# Fitting a minibinder to a lipocalin-like domain

A site that mixes nonpolar and charged side chains poses a chemical problem: a binder must shield the former from water without leaving the latter buried and unpaired. The target here, a lipocalin-like domain-containing protein from Bacteroidota, presents such a mixture along its strands, as well as a largely hydrophobic helix near its N-terminus. All structures and binding effects described here are computed, not measured.

Target sequence: MKTLLAGFAVAIAALACTNGSAEQSTTTPALVGTWQLQRGTLIEKGDTTVTDYTKKVSFIKIINDTHFAFMQHDLNKGADSTAVFVAGGGRYELNGNQYTEHLEYCNDRQWEGHDFTFTITLKGDTLVQQGVEKIEKAGIDRLNIEQYVRVKP

The starting binder has 65 residues: SNITLEEVSKETVVKDGRTYTVTAKVLSAEDDPFPLLIIIIEDEDGKYEYFVFLYDKEELARLLQ

The predicted pose of the binder on its target:
């Protein structure tokens, strides 16, 4: 059983060592829509943490031809110590599978003016957004993955 | 929904005289038609590289046989 997967994993590793991430691309029309965050995955030095965004919170991202906007709130109407409200937005750019958000508006004002670049994959009604964080002086080397589903009218 | 994270492989690979640990994990959920295959490569210096592939469930099941 694991021999075939081991061969597959080795082939994937060899391919990844020789290829960049530019082999898939996404068009702006395909990205337009409202997207509901399902899961966030953090991978750091082999440790994987999965957060389920379908419980206790709701997070959407709205993308039109030029701008993105996101909103998150807790599902308890802000009534306890787990209260959450987050919102932000701005212009975005898409080059192939590289998606850059210019965070022009944010409820946490110190984040305004920051740019965030992600690799995205779109397949059917699923959007995957991922970003690698490497800060060697702080010992940070991790992958952040967000999985969204398209919200239907 | 039920979220499953499964380590499906962990192998040691030698390439160009250097040793790597390659870990494969599958992240899936009952209501998600496109599970993730996550490849984590640790080199002998303790540095990591990551790859994420989005597959449909039928294709991924065939790969894991």
């Amino acid at each position: 059983m694991k021999t075939l997967l081991a061969g597959f994993a080795v082939a994937i590793a060899a391919l990844a060592c020789t290829n960049g991430s530019a082999e898939q691309s996404t068009t702006t029309p395909a990205l337009v829509g409202t997207w509901q965050l399902q899961r966030g995955t953090l991978i750091e030095k082999g440790d994987t943490t999965v957060t389920d965004y379908t419980k206790k919170v709701s997070f959407i991202k709205i993308i039109n031809d030029t701008h993105f906007a996101f909103m998150q709130h807790d599902l308890n109407k802000g009534a306890d110590s787990t209260a959450v409200f987050v919102a932000g937005g701005g212009r975005y750019e898409l080059n192939g599978n590289q998606y850059t958000e210019h965070l022009e508006y944010c409820n946490d004002r110190q984040w305004e003016g920051h740019d965030f670049t992600f690799t995205i994959t779109l397949k059917g009604d699923t959007l995957v957004q991922q970003g690698v964080e490497k800060i060697e002086k702080a010992g940070i080397d991790r992958l952040n993955i967000e999985q969204y589903v398209r919200v239907k009218p | 929904s039920n979220i499953t994270l499964e380590e499906v492989s962990k192998e040691t690979v030698v390439k160009d005289g250097r040793t790597y640990t390659v870990t494969a994990k599958v992240l899936s959920a009952e209501d998600d038609p496109f599970p993730l295959l996550i490849i984590i490569i640790e080199d002998e210096d303790g540095k990591y590289e990551y790859f994420v592939f989005l597959y449909d469930k039928e294709e991924l099941a065939r790969l894991l046989q």

Each mutant is made from, and compared with, the best design so far, called the template. Edits always refer to the binder, and target residues are identified as such.

## The fourth strand and the sheet beside it

Y48S leaves the modelled interaction about as strong as before. On the binder's fourth strand, Y48 lies against target K45 and hydrogen-bonds to its backbone, whereas S48 makes backbone hydrogen bonds with target K134 and D141. Binder Y50 trades target I43 for V132, and binder K15 and V22 reach the target helix. These new contacts may offset the lost ring. The template stays.

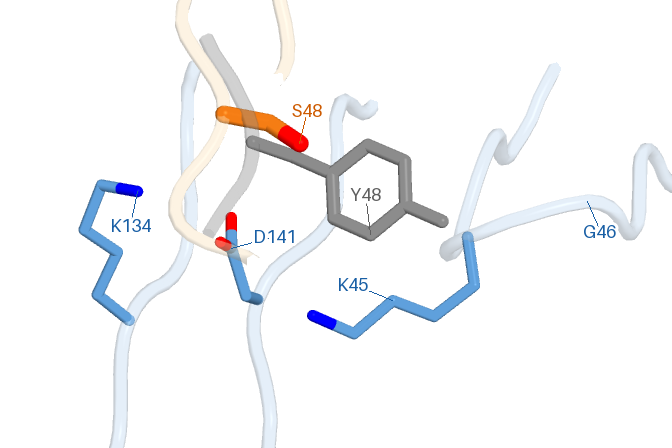
Y48S near target K45, G46, K134 and D141, with the old side chain in gray, the new one in orange and target residues in blue. In every panel, a dashed line is a polar contact in that particular model; only those that persist from model to model count as bonds in the text.

With D32N and Y50H, the modelled interface deteriorates. The loop residue D32 forms a salt bridge with target R39, but neutral N32 only grazes R39, Q147 and V149. H50 keeps the tyrosine's contacts with target I43 and L143 while losing R142. Either the missing charge or the smaller, more polar ring could be responsible.

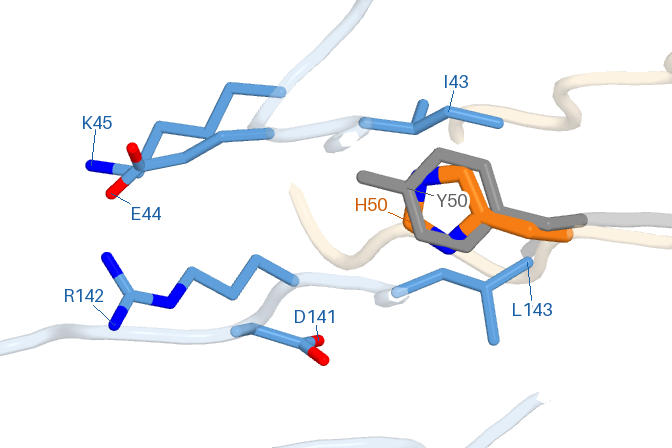
Y50H among target I43, R142 and L143.

L27S with Y48K is predicted to destabilize the complex, and no reliable binding arrangement emerges. In the template, L27 on the second strand covers target V50, a job for which serine is small and polar. K48 would also put a positive charge near target K45. Both are plausible costs, and this mutant cannot separate them.

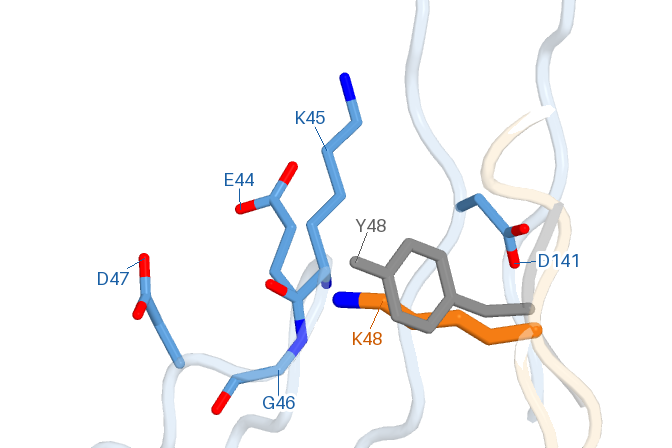
Y48K near target K45, G46 and D47, with the mutant laid onto the template's pose.

The modelled interaction gets much weaker with I38S and V52E, and the binder's placement becomes uncertain. On the third strand, I38 rests against target I43 and I145, while V52 on the fourth meets I145 and Q130. Removing hydrocarbon and adding a carboxylate over this largely nonpolar patch probably makes it costly to bury.

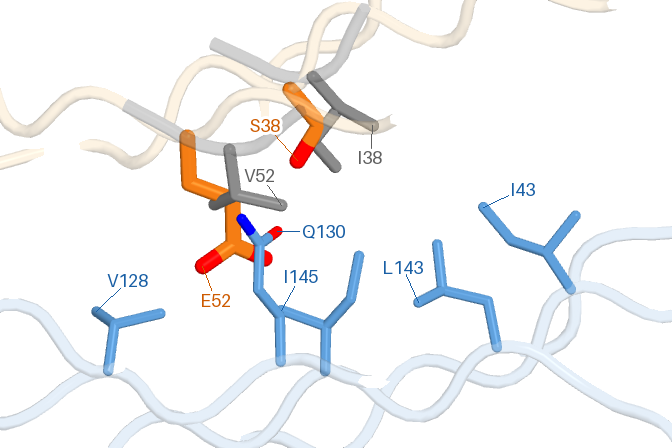
V52E and I38S facing target I43, Q130 and I145.

## The third strand and the edges of the site

F34R together with I38V makes the modelled interface worse, leaving no dependable pose. The F34 ring lies along target K123, where arginine would bring like charges together. Valine remains hydrophobic but has less reach toward target I43 and I145. Either change might loosen the fit.

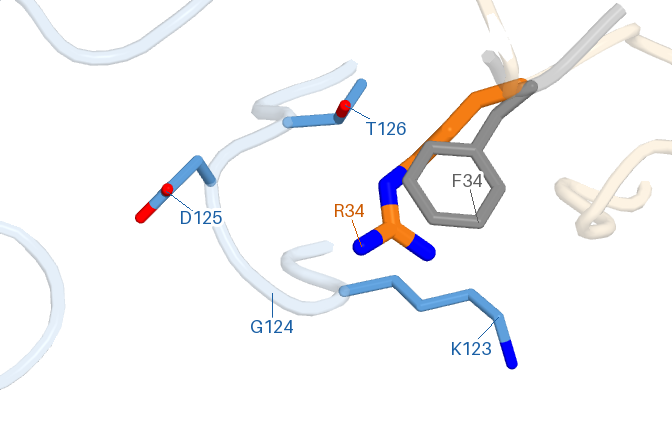
F34R beside target K123, D125 and T126.

L36A and E49P are predicted to destabilize the complex severely, and the binder cannot be placed with confidence. Alanine gives up most of the side chain that meets target Q147. E49 has no persistent target contact, but proline removes a backbone hydrogen-bond donor from the fourth strand, so damage to the binder's own sheet is also possible.

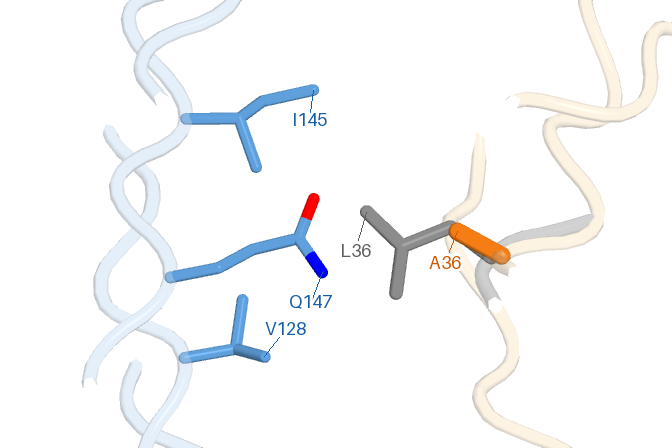
L36A near target V128, I145 and Q147.

On its own, I3Q weakens the modelled interaction and leaves the pose unresolved. I3, on the first strand, nestles against target V50, R39 and D52. Glutamine could in principle hydrogen-bond to the charged pair, but the result suggests that branched hydrocarbon against V50 and the nonpolar parts of its neighbours is more useful.

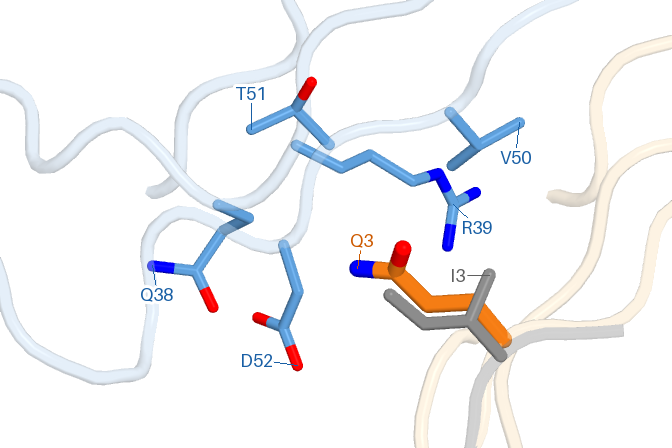
I3Q beside target R39, V50 and D52.

F34A with L63M has essentially no effect on the predicted stability of the complex. A34 leaves target K123, touches T126 and makes a backbone hydrogen bond with Q147. In the binder's helix, M63 meets target F8 just as leucine does. Binder L27 gains target T41, while binder L54 loses V128. The ring at position 34 seems dispensable in this pairing, and the template is unchanged.

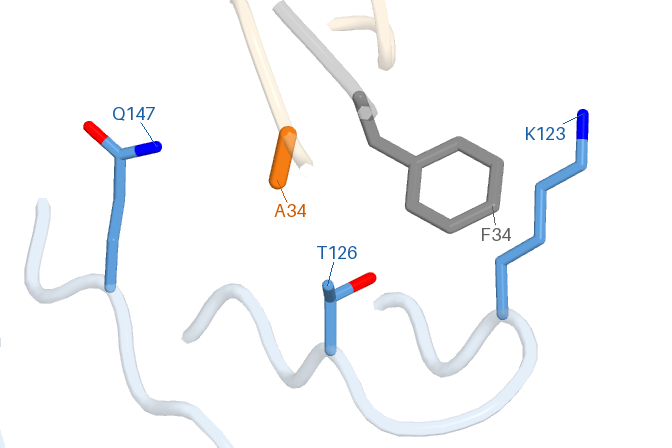
F34A near target K123, T126 and Q147.

The modelled interface deteriorates with E11Q and D32G, and no convincing pose is found. E11, on the first strand, touches target A6, and glutamine keeps its size but drops its charge. G32 cannot pair with target R39 and should make the loop more flexible. As with D32N, loss of the salt bridge is a likely contributor, though neither mutant isolates it.

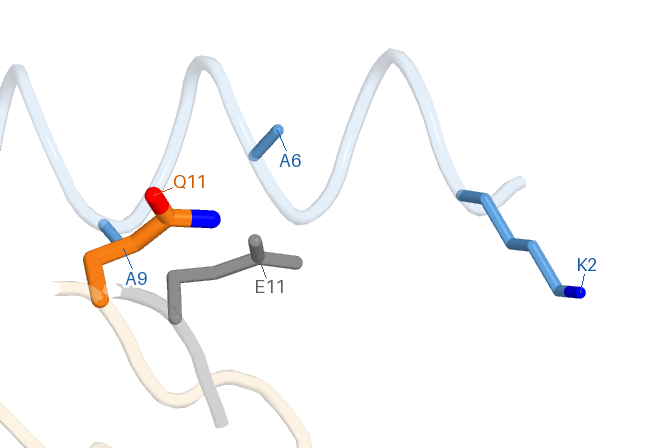
E11Q near target K2, A6 and A9.

## Around the target helix and the binder's outer surface

F51E is predicted to stabilize the complex. On the fourth strand, F51 touches A16 of the target helix, whereas E51 has no lasting target contact. Elsewhere, binder F34 gains target T126. The contacts do not fully explain the gain, though glutamate may suit a position that can remain in water. This mutant becomes the template.

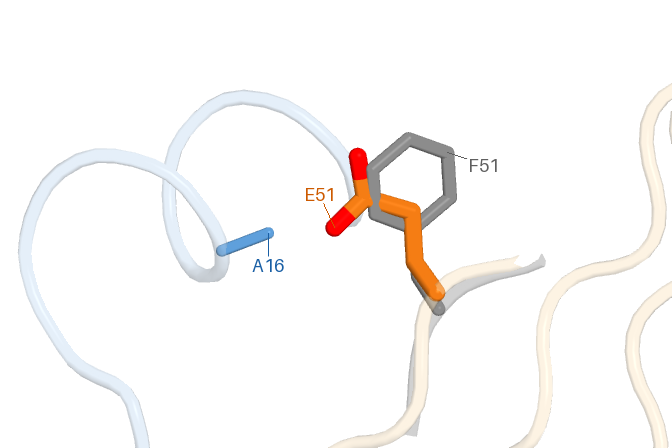
F51E near target A16.

With K15A and E30D, the modelled interaction gets stronger. Neither position 15, on the first strand, nor position 30, in a loop, holds a steady target contact before or after. One edit removes a positive charge and the other shortens an acid, but the contacts offer no explanation. Both are carried forward alongside F51E.

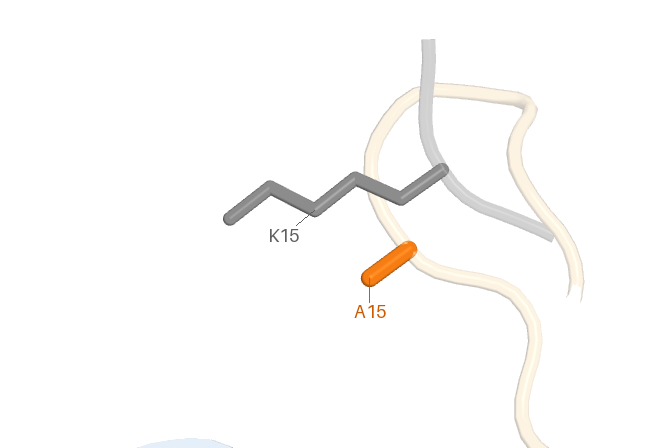
K15A, with no target residue close enough to be drawn.

L5E with L63I causes a large deterioration of the modelled interface. E5, on the binder's first strand, preserves the leucine's contact with target T48 and adds a hydrogen bond to it, while I63 still meets target F8. The contacts alone do not account for the loss. Partly burying a charge may be costly, as may putting a β-branched residue in the binder's helix.

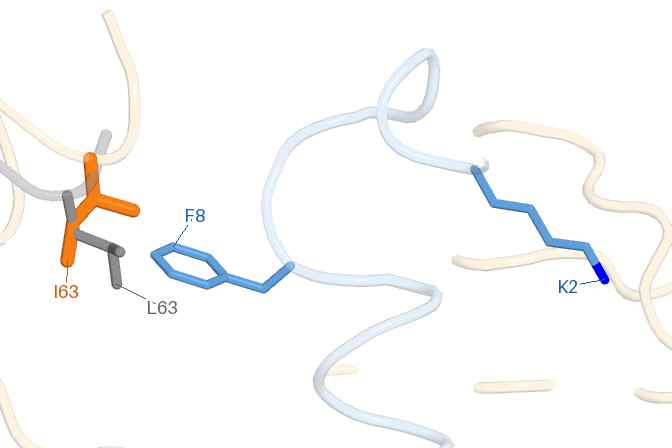
L63I near target K2 and F8.

The pair I40S and I41L is predicted to destabilize the complex. Both sit on the third strand. I40 leans on target I43, which S40 hardly reaches, and I41 touches target A13, a contact that L41 does not maintain. Reduced nonpolar packing at either position could explain the result.

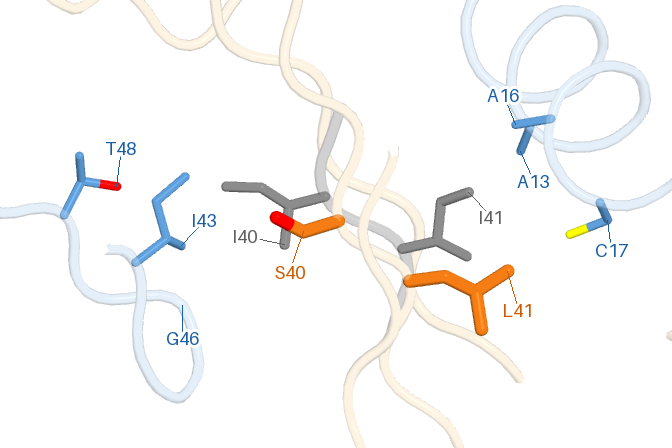
I41L and I40S near target A13, A16 and I43.

L5F and F53I make the modelled interaction far weaker, with no trustworthy pose. Phenylalanine puts a bulky ring where binder L5 meets target T48. On the fourth strand, isoleucine replaces the ring that lies against target I12. Both positions stay hydrophobic, so shape is a more likely problem than polarity.

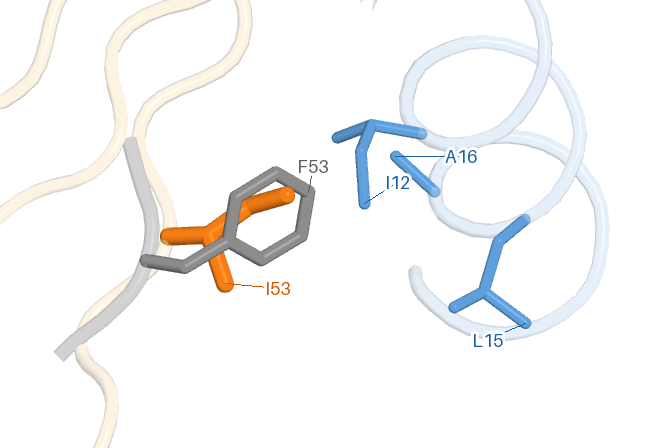
F53I near target I12, L15 and A16.

S1D alone makes the modelled interface deteriorate. At the binder's N-terminus, S1 just brushes target D52, and D1 brushes both D52 and K55. Repulsion between the aspartates may outweigh any attraction to the lysine, although such faint contacts are thin evidence.

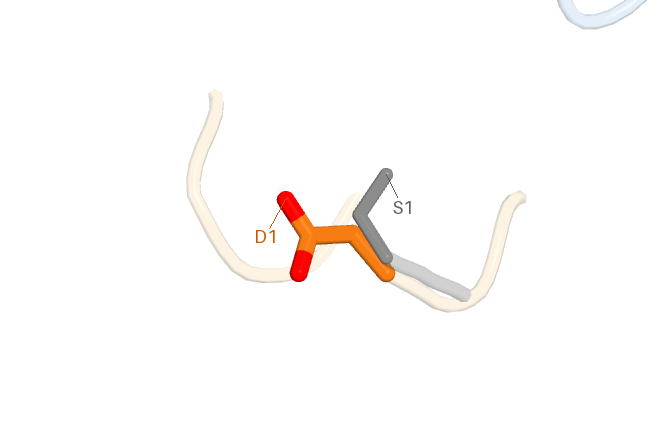
S1D, with no target residue near enough to appear.

## Across the binder's sheet and helix

L37A with I38V is predicted to destabilize the complex substantially. The pose shifts, and A37 meets target I12 where L37 only skimmed F8. V38 keeps target I43 but loses I145. Binder K25 gains packing against target T48, and binder Y50 against V132. However, binder I3 leaves target D52, and target K123 loses both its packing with binder L54 and a salt bridge with binder E59. Shrinking adjacent third-strand residues may undermine the seating of the sheet.

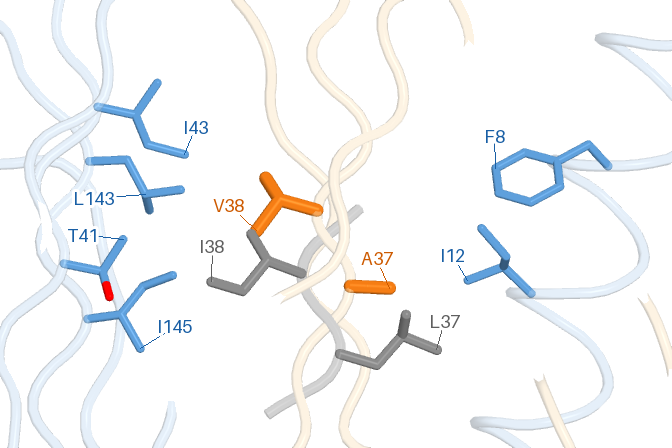
I38V and L37A near target F8, I12, I43 and I145.

The modelled interaction gets weaker with L5H and L63T. The binder moves, H5 fails to hold target T48, and T63 meets target L143 instead of F8. Binder L27, F34 and Y50 lose target V50, T126 and I43, respectively. Making both leucines more polar may remove packing that keeps the binder aligned.

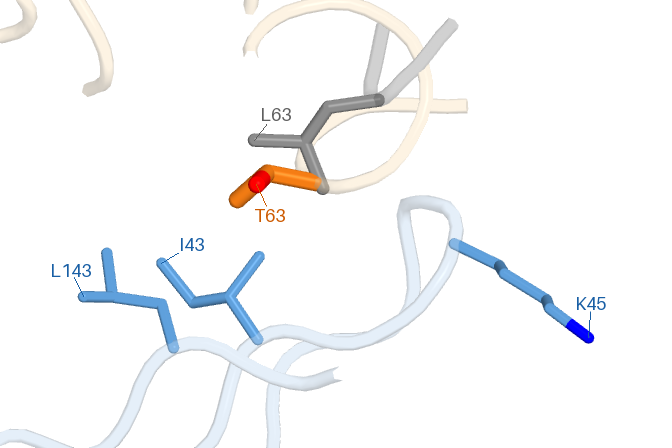
L63T near target I43, K45 and L143, with the old binder laid onto the new pose.

K25R and L27V, both on the second strand, worsen the modelled interface. K25 hydrogen-bonds to target T48 and the backbone of G46, and L27 covers target V50. In the shifted pose, neither replacement keeps a steady contact. Binder L36 also loses target Q147, and binder L54 and E59 lose K123. Although both edits preserve chemical class, side-chain length and shape may matter here.

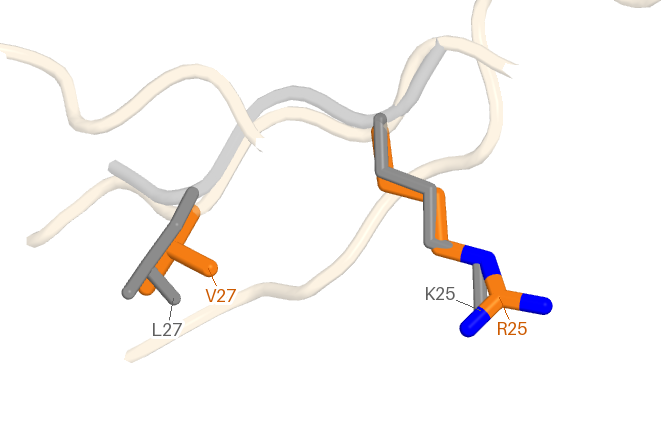
L27V and K25R, with the old binder laid onto the new pose and no target residue close enough to be drawn.

With P35A and D56E, the modelled interaction gets much stronger. Neither position, on the third and fourth strands respectively, steadily touches the target before or after. Binder Y48 gains target G46, yet binder L36 loses Q147, I38 loses I43, and E59 loses its salt bridge with K123. These changes do not explain the gain. Alanine restores a backbone NH and glutamate generally suits strands better than aspartate, so either might help the binder's own sheet. Both edits are kept.

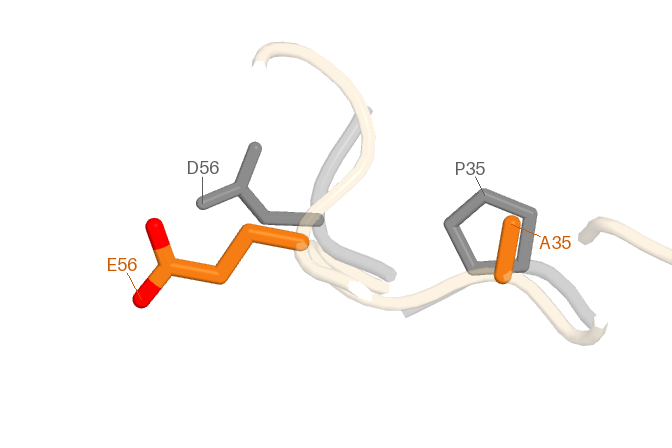
D56E and P35A, with no target residue within drawing range.

## What this target wants from a binder

The best design carries K15A, E30D, P35A, F51E and D56E. Its interface is predicted with confidence, and its modelled interaction is much stronger than the starting binder's.

Final sequence: SNITLEEVSKETVVADGRTYTVTAKVLSADDDPFALLIIIIEDEDGKYEYEVFLYEKEELARLLQ

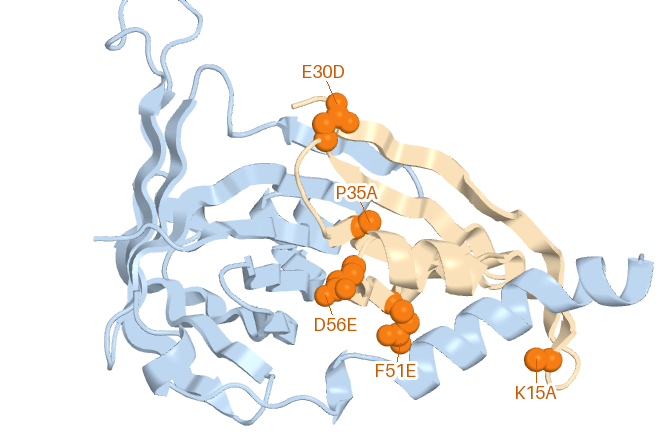
The final complex, with the target in pale blue, the binder in pale orange and side chains that differ from the start as orange spheres.

The predictions favor a broad hydrophobic face against the target's strands. Binder I38, I40, Y50 and V52 together cover target I43, L143, I145 and Q130. Aliphatic side chains at binder positions 3, 5 and 27 meet the region of target R39, T48, V50 and D52. Binder L36 and L54 lie on target V128, with L54 also making a backbone hydrogen bond to K123, and binder F53 rests on the target helix at A16.

Around this face, the models favor an acid at binder position 32, paired with target R39 and hydrogen-bonded to Q147, and a lysine at 25 for target T48. There is some latitude for serine at 48, and for alanine at 34 together with methionine at 63.

The predictions argue against shrinking the central hydrophobic side chains or making them polar, replacing binder L5, putting proline at 49, and placing an acid at position 1 near target D52. Most of this evidence comes from paired edits, so individual assignments remain tentative. The favored changes are F51E, K15A with E30D, and P35A with D56E, all of which leave the central packing residues in place and introduce side chains with no steady target contact.